# Fitting a nanobody to a DUF6883 domain

The site on this DUF6883 domain-containing protein from Betaproteobacteria poses a problem of mixed chemistry. Its strands expose leucine and valine side chains among numerous arginines, so a binder has to cover greasy surface while accommodating charges that prefer to stay in water.

Here a script mutates a nanobody one residue at a time. Each variant is compared with the reference, meaning the best design so far. The structures and binding effects may look convincing, but all are computed and none is measured.

Target sequence: MAAEMLPGVECAQVERRKVLDYLLATAHPDGGPKARFFLARGARADAWETFANILIEHARRNPVVGVRDDPQGRARLFQIDCRVPMPDDSAPCIRTVWELRKGAACPRLVTAYPAV

Starting nanobody: EVQLVESGGGLVQTGDSLRLSCAASGSTSDIFEMAWFRQAPGKQRELVARVRFDDDTEYADFAKVRFTISRDTAKQTVYLQMSSLRPEDTAVYYCAVGTIPRDYWGQGTQVTVSS

A model of the two together, with the target as the first chain:
């Protein structure tokens, strides 16, 4: 069995607000712990596109480890583990979660966090 | 395991407002979204509104103007403020929470809007 890769990864999307207002926002109630993790490994808010590309590269290099439909069957959620190079030369195991809506060509990032 | 308890439903008249609440308990650290769905008799369950923990929101077309979803992170509670209620809003309203491997559902709360 061949490893399953994220469909549409070549055009995968990470929104600017997801990075700046959530994943790298230390004051965000839910995102704060994620932000502290990524910032400690050299992610930078003033280089948000570099961080977005790290998350896309995570999805390009690693197999899908979980798939499920959303409750209405309008989208599929893809779970991807594990390692990605970070700017501090570490390679932590992270999980990225991507959504592909039916009819769309390009998945969009839902969340990312350490998968210890 | 996540447990969900809905409240706030009832019988109201056309034009009234209601606020639904849903409290999540148990293993809540893996939740990334909370949502309200509804199901009228003889119809399929449909999304009303959802909010993700990055504050991304989605509303069904019928809900965009009249309903507002919000949440209180400290209480692990999601709300649905419904205004200008109509008889066609009559349904059982279900709270749902999404975790990566699966969704969890509440038991539902009845909303009935009389003409």
């Amino acid at each position: 069995m061949a490893a399953e890769m994220l469909p549409g990864v070549e055009c995968a999307q990470v929104e600017r607000r997801k990075v700046l207002d959530y994943l790298l926002a230390t004051a965000h109630p839910d995102g704060g712990p994620k932000a502290r993790f990524f910032l400690a490994r050299g992610a930078r808010a003033d280089a948000w596109e570099t961080f977005a590309n790290i998350l896309i590269e995570h999805a390009r290099r690693n197999p899908v480890v979980g798939v499920r439909d959303d409750p209405q069957g309008r989208a599929r959620l893809f779970q991807i583990d594990c390692r990605v190079p970070m700017p501090d030369d570490s390679a932590p195991c992270i999980r990225t979660v991507w959504e592909l809506r039916k009819g769309a060509a390009c998945p969009r990032l839902v969340t990312a966090y350490p998968a210890v | 395991e996540v447990q969900l308890v809905e409240s706030g439903g009832g019988l109201v008249q056309t034009g009234d407002s209601l606020r639904l609440s849903c409290a999540a308990s148990g293993s809540t650290s893996d939740i990334f979204e909370m949502a309200w769905f509804r199901q009228a008799p003889g119809k399929q369950r449909e999304l009303v509104a959802r909010v993700r923990f990055d504050d991304d929101t989605e509303y069904a077309d019928f809900a965009k103007v009249r309903f507002t979803i919000s949440r209180d992170t400290a209480k692990q509670t999601v709300y649905l403020q419904m205004s200008s209620l109509r008889p066609e809003d009559t349904a059982v309203y279900y709270c749902a929470v999404g975790t990566i491997p699966r969704d969890y559902w509440g038991q539902g709360t009845q909303v009935t809007v009389s003409s």

Residues are numbered sequentially along each chain, with no antibody numbering scheme.

## The salt bridges of CDR2

The first mutation is R52W, in the nanobody's second binding loop, CDR2. The original arginine forms a salt bridge with target E99 and rests against target V110. By the model, the variant is far less likely to bind, and it has no reliable placement on the target. Tryptophan could cover a valine, but it cannot pair its charge with a glutamate as arginine does, and its rigid rings may fit poorly here.

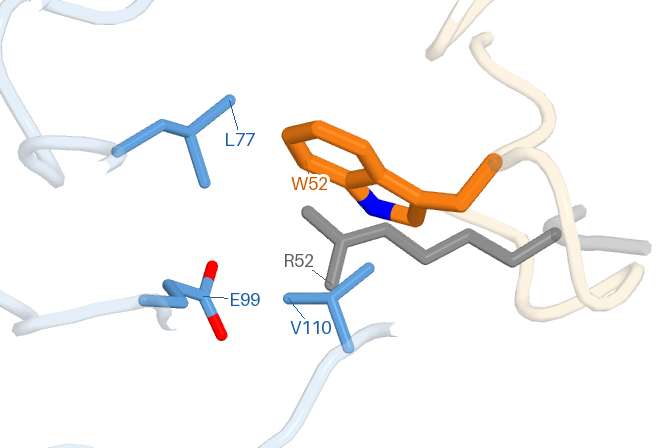
R52W beside target L77, E99 and V110, with the old side chain in gray, the new one in orange and target residues in blue. In every panel, a dashed line is a polar contact in that particular model; the text follows the consensus of the predictions, so the two can differ.

Along the same loop, D56W replaces an aspartate that pairs with target R17. This is predicted to be severely damaging, so the starting design remains the reference. No dependable complex emerges. Losing a negative charge near an arginine is a likely cause, although the added bulk could also contribute.

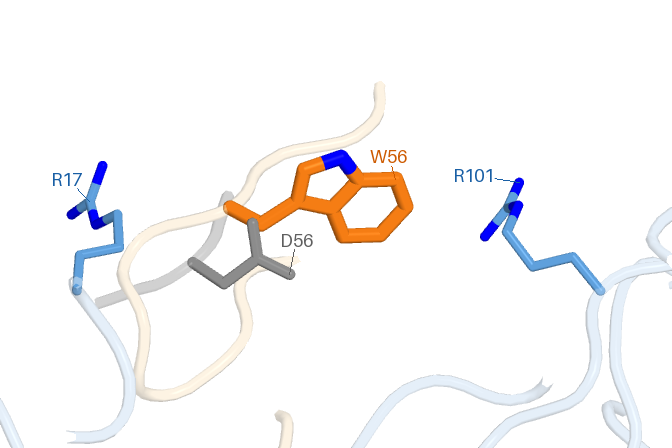
D56W with target R17 and R101.

## CDR3 and the target's strands

In CDR3, T99E changes a threonine that has a backbone hydrogen bond with target R68. The mutation is predicted to be advantageous, and this variant becomes the reference.

The backbone bond persists, and the new contacts appear in CDR1. Binder D30 forms a salt bridge with target R95, binder E33 forms another with target R68, and binder F32 meets target V97. Meanwhile, binder I100 gives up its backbone bond with target R68, and binder D103 leaves target P71. The glutamate makes no salt bridge itself, so it may act by shifting how the loops sit, or by adding negative charge opposite a positive surface.

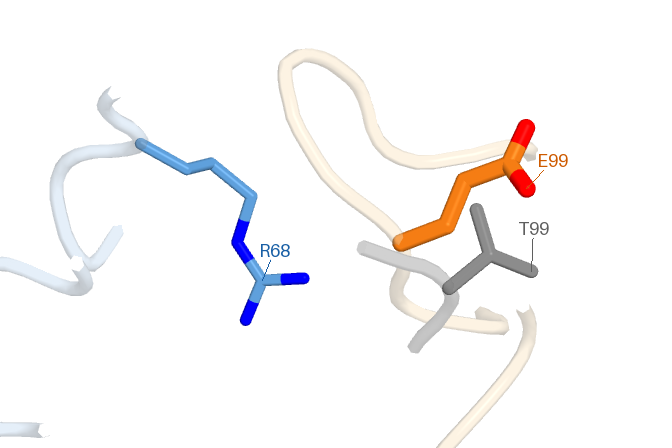
T99E next to target R68.

P101R puts arginine in place of a CDR3 proline that only grazes target V67 and R68. The model rates this variant much less likely to bind and cannot settle it on the target. Proline restricts the backbone and may hold the loop in shape, while a positive charge near target R68 could add repulsion.

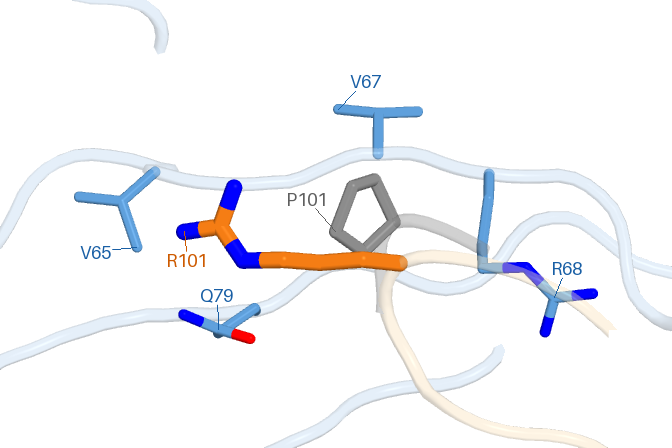
P101R with target V65, V67, R68 and Q79.

Next door, I100N alters an isoleucine nestled against target G66, V67, L77, F78, Q79 and V97. The predicted damage is large, with no trustworthy bound structure. Asparagine is similar in size but polar, and burying its amide on this mostly nonpolar patch would probably cost hydrogen bonds to water without replacing them.

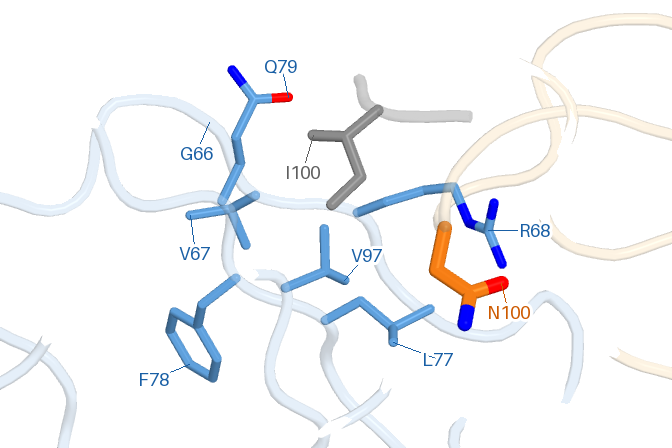
The I100N variant laid onto the earlier design's pose, with target G66, V67, R68, L77, F78, Q79 and V97.

E99P replaces the binder's recently acquired glutamate, which has the backbone hydrogen bond with target R68. Binding becomes far less likely, by the model. The proline makes no lasting target contact, binder D30 loses its bridge to target R95, and binder T73 parts from target P29. Threonine and glutamate both support the backbone bond, so proline's missing amide hydrogen or its constrained geometry is a plausible cause.

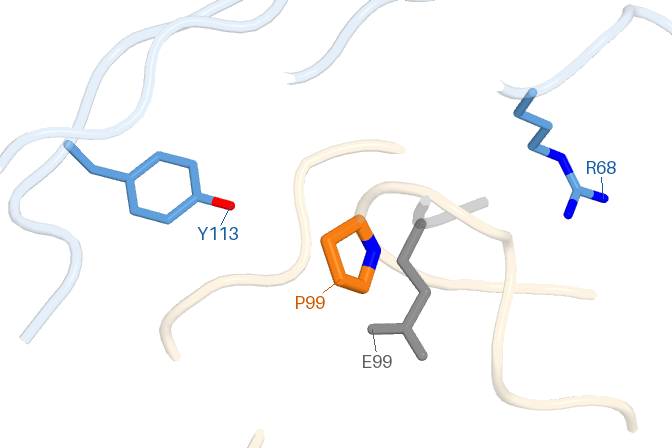
E99P with target R68 and Y113.

Toward the end of CDR3, D103T removes an aspartate that lies against target R68 and forms a salt bridge with it. The model finds the variant more likely to bind, and it takes over as the reference. Threonine only brushes target R68 and P71, so the contacts do not explain the gain. Perhaps the bridge is dispensable because binder E33 also pairs with that arginine.

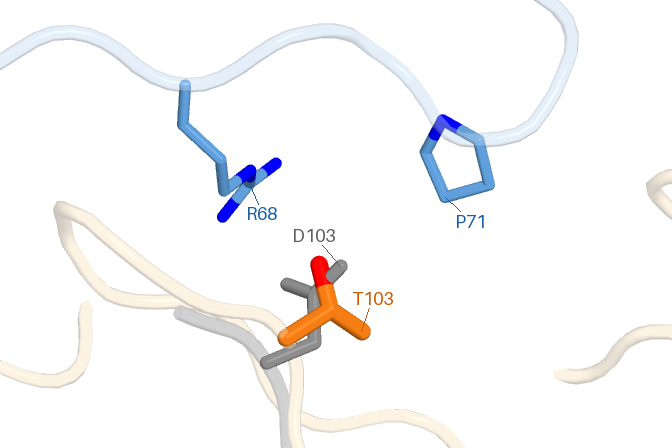
D103T beside target R68 and P71.

I100P returns to the binder isoleucine that covers target G66, V67, L77, F78, Q79 and V97. It is predicted to be highly damaging, and the nanobody finds no convincing position. Proline is nonpolar, but it has less reach and constrains the backbone. Together with the asparagine result, this suggests that the patch needs a hydrophobic side chain projecting well out from the loop.

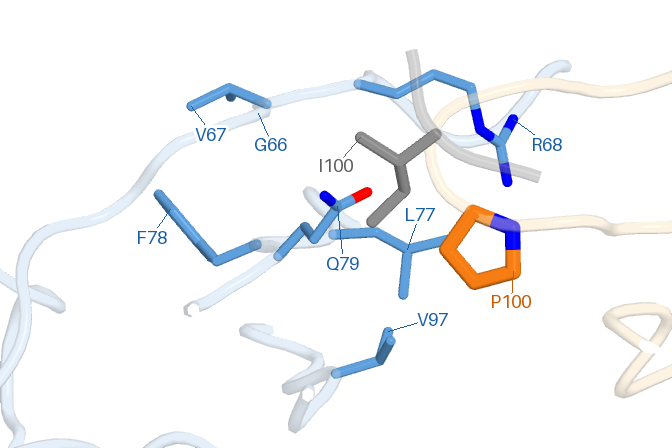
I100P among target G66, V67, R68, L77, F78, Q79 and V97.

R102Y swaps a CDR3 arginine, in only marginal contact with target R68, for tyrosine. The result is far less likely to bind, according to the model, which yields no reliable complex. So faint a contact cannot account for this, and the arginine may instead help to organize its own loop.

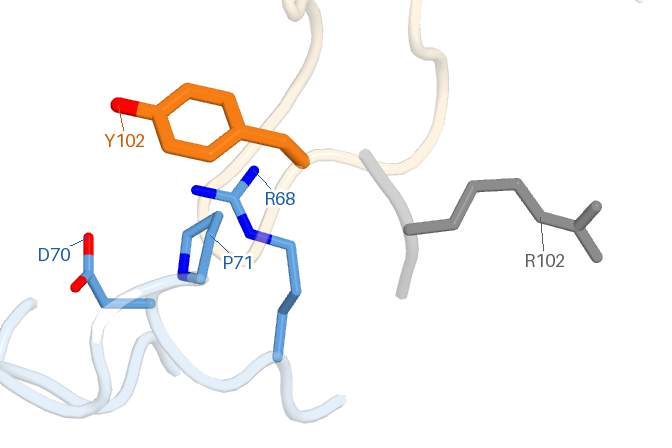
The R102Y variant laid onto the earlier design's pose, with target R68, D70 and P71.

## The aspartates of CDR2

D56K reverses the charge of a binder aspartate that, in the current reference, has no stable partner on the target. The prediction is strongly damaging, and the binding arrangement becomes uncertain. Both lysine and tryptophan remove a negative charge here, which suggests that attraction to nearby target arginines matters even without a fixed salt bridge.

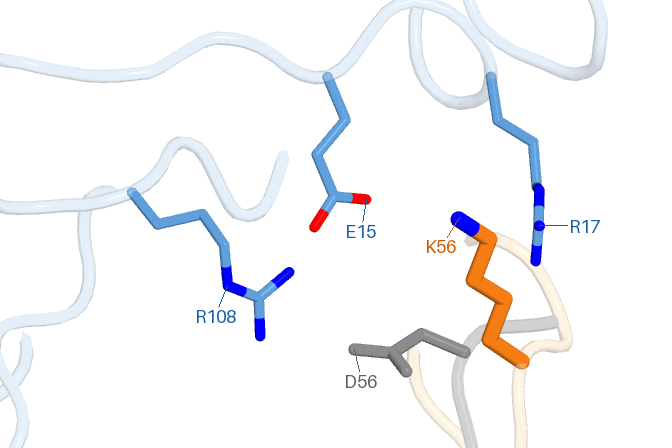
The D56K variant laid onto the earlier design's pose, with target E15, R17 and R108.

D54V replaces a binder aspartate that sits against target helix residues K18 and Y22, forming a salt bridge with the lysine. By the model, binding is much less likely. The valine merely skims target H28 and D30. Binder F53 gains contacts with target Y22 and T111, while binder D55 loses its hydrogen bond to target H28. The loop seems to shift without its charged anchor, and the extra packing apparently fails to compensate.

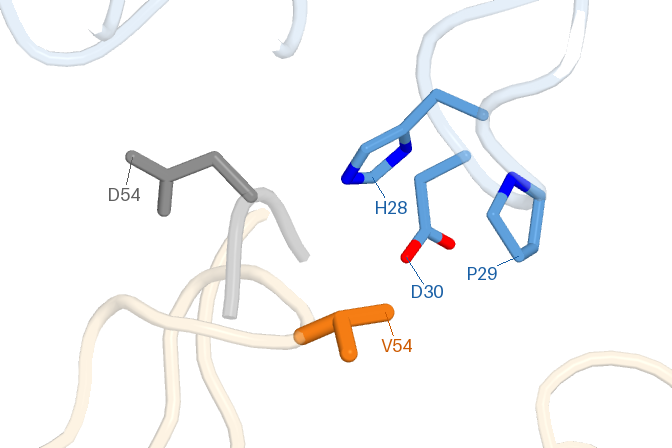
D54V with target H28, P29 and D30, the old binder laid onto the new pose.

## Around target R68 and target D30

In CDR3, T103V changes the threonine that lightly touches target R68 and P71, trading its hydroxyl for a methyl group. This is predicted to be advantageous and is carried into the reference. Valine makes fuller contact with both residues, and binder framework residue L47 now leans on target Q72 instead of sharing a backbone hydrogen bond with it. Since threonine and valine have nearly the same shape, the gain probably comes from placing nonpolar surface against the proline ring and the arginine's hydrocarbon stem.

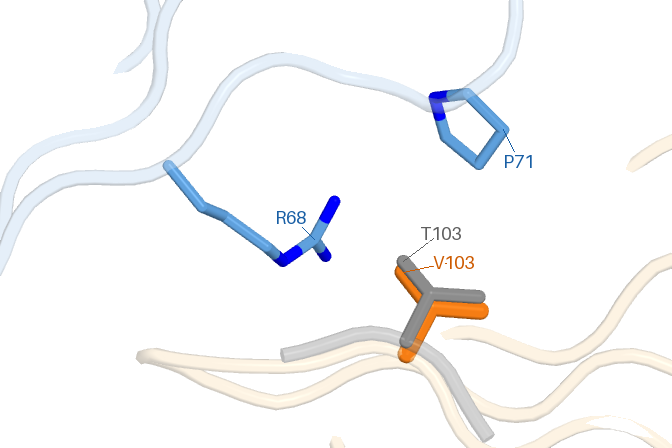
T103V beside target R68 and P71.

F53M exchanges a CDR2 phenylalanine, which rests on target D30, for methionine. The mutation is predicted to be tolerated, with essentially no change, and the reference keeps phenylalanine. Methionine lies against the same aspartate, suggesting that this contact does not require an aromatic ring.

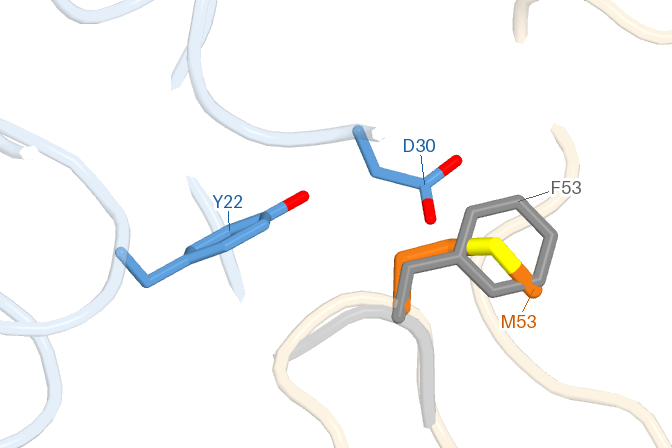
F53M with target Y22 and D30.

R102Y comes up again, now alongside binder V103, with the CDR3 arginine still just grazing target R68. The model judges it far less likely to bind and again offers no credible placement. The cause remains unclear, but the penalty holds with either threonine or valine next door.

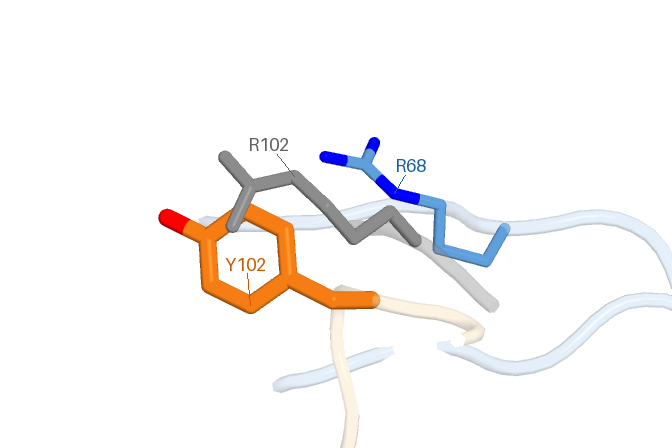
R102Y next to target R68.

P101T substitutes threonine for the CDR3 proline at the edge of target V67 and R68. The variant is less likely to bind, by the model, and is set aside. Threonine makes slight contact with target R68 and Q79, while neighboring binder I100 loses target G66, V67 and L77. As with the arginine mutation, a reasonable reading is that proline shapes the loop, positioning the isoleucine on its patch.

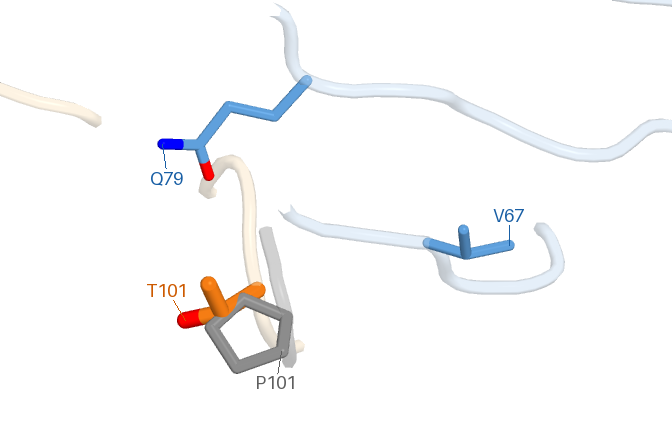
P101T with target V67 and Q79.

F53Y adds a hydroxyl to the CDR2 ring that lies on target D30. It is predicted to be very damaging. Tyrosine keeps that contact and also reaches target Y22, so the contacts give no clear explanation. Since methionine is tolerated, the hydroxyl may be crowded or lack a good hydrogen-bond partner.

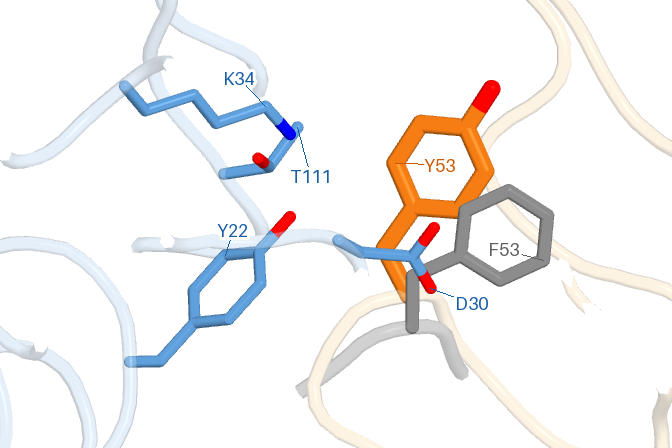
F53Y with target Y22, D30, K34 and T111.

## The whole interface

The best design carries T99E and D103V, the latter reached by way of threonine. By the model, it is far more likely to bind than the starting nanobody, and its interface is predicted with confidence.

Final nanobody: EVQLVESGGGLVQTGDSLRLSCAASGSTSDIFEMAWFRQAPGKQRELVARVRFDDDTEYADFAKVRFTISRDTAKQTVYLQMSSLRPEDTAVYYCAVGEIPRVYWGQGTQVTVSS

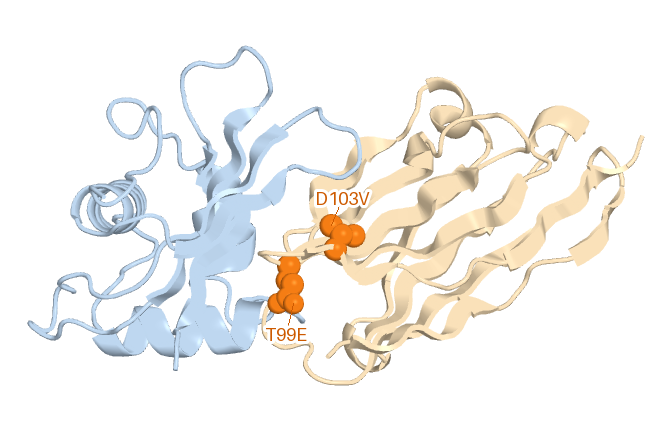
The final complex, with the target in pale blue, the binder in pale orange and the side chains that differ from the start as orange spheres.

## What this target wants

The predictions favor a hydrophobic center surrounded by matched charges. Binder I100 and F32 cover the strands around target L77 and V97, while binder V103, F37 and W105 gather on target P71. Around them, binder D30 pairs with target R95, binder E33 with target R68, binder D54 with target K18, binder D56 with target R108, and binder E58 with target R74 and R101. Binder R52 and R71 meet the target's acids E99 and D30, respectively. Several of these roles rest on the modelled structure alone, untested by mutation.

In CDR3, the model prefers glutamate at 99 with its backbone bond intact, isoleucine at 100, proline at 101, arginine at 102 and a small nonpolar side chain at 103. In CDR2, it favors arginine at 52, phenylalanine or methionine at 53, and aspartates at 54 and 56. The predictions argue against removing those CDR2 charges, putting proline at 99 or 100, making 100 polar, or placing tyrosine at 53. They also call for care with binder P101 and R102, which hardly touch the target yet lose predicted binding with every replacement tried.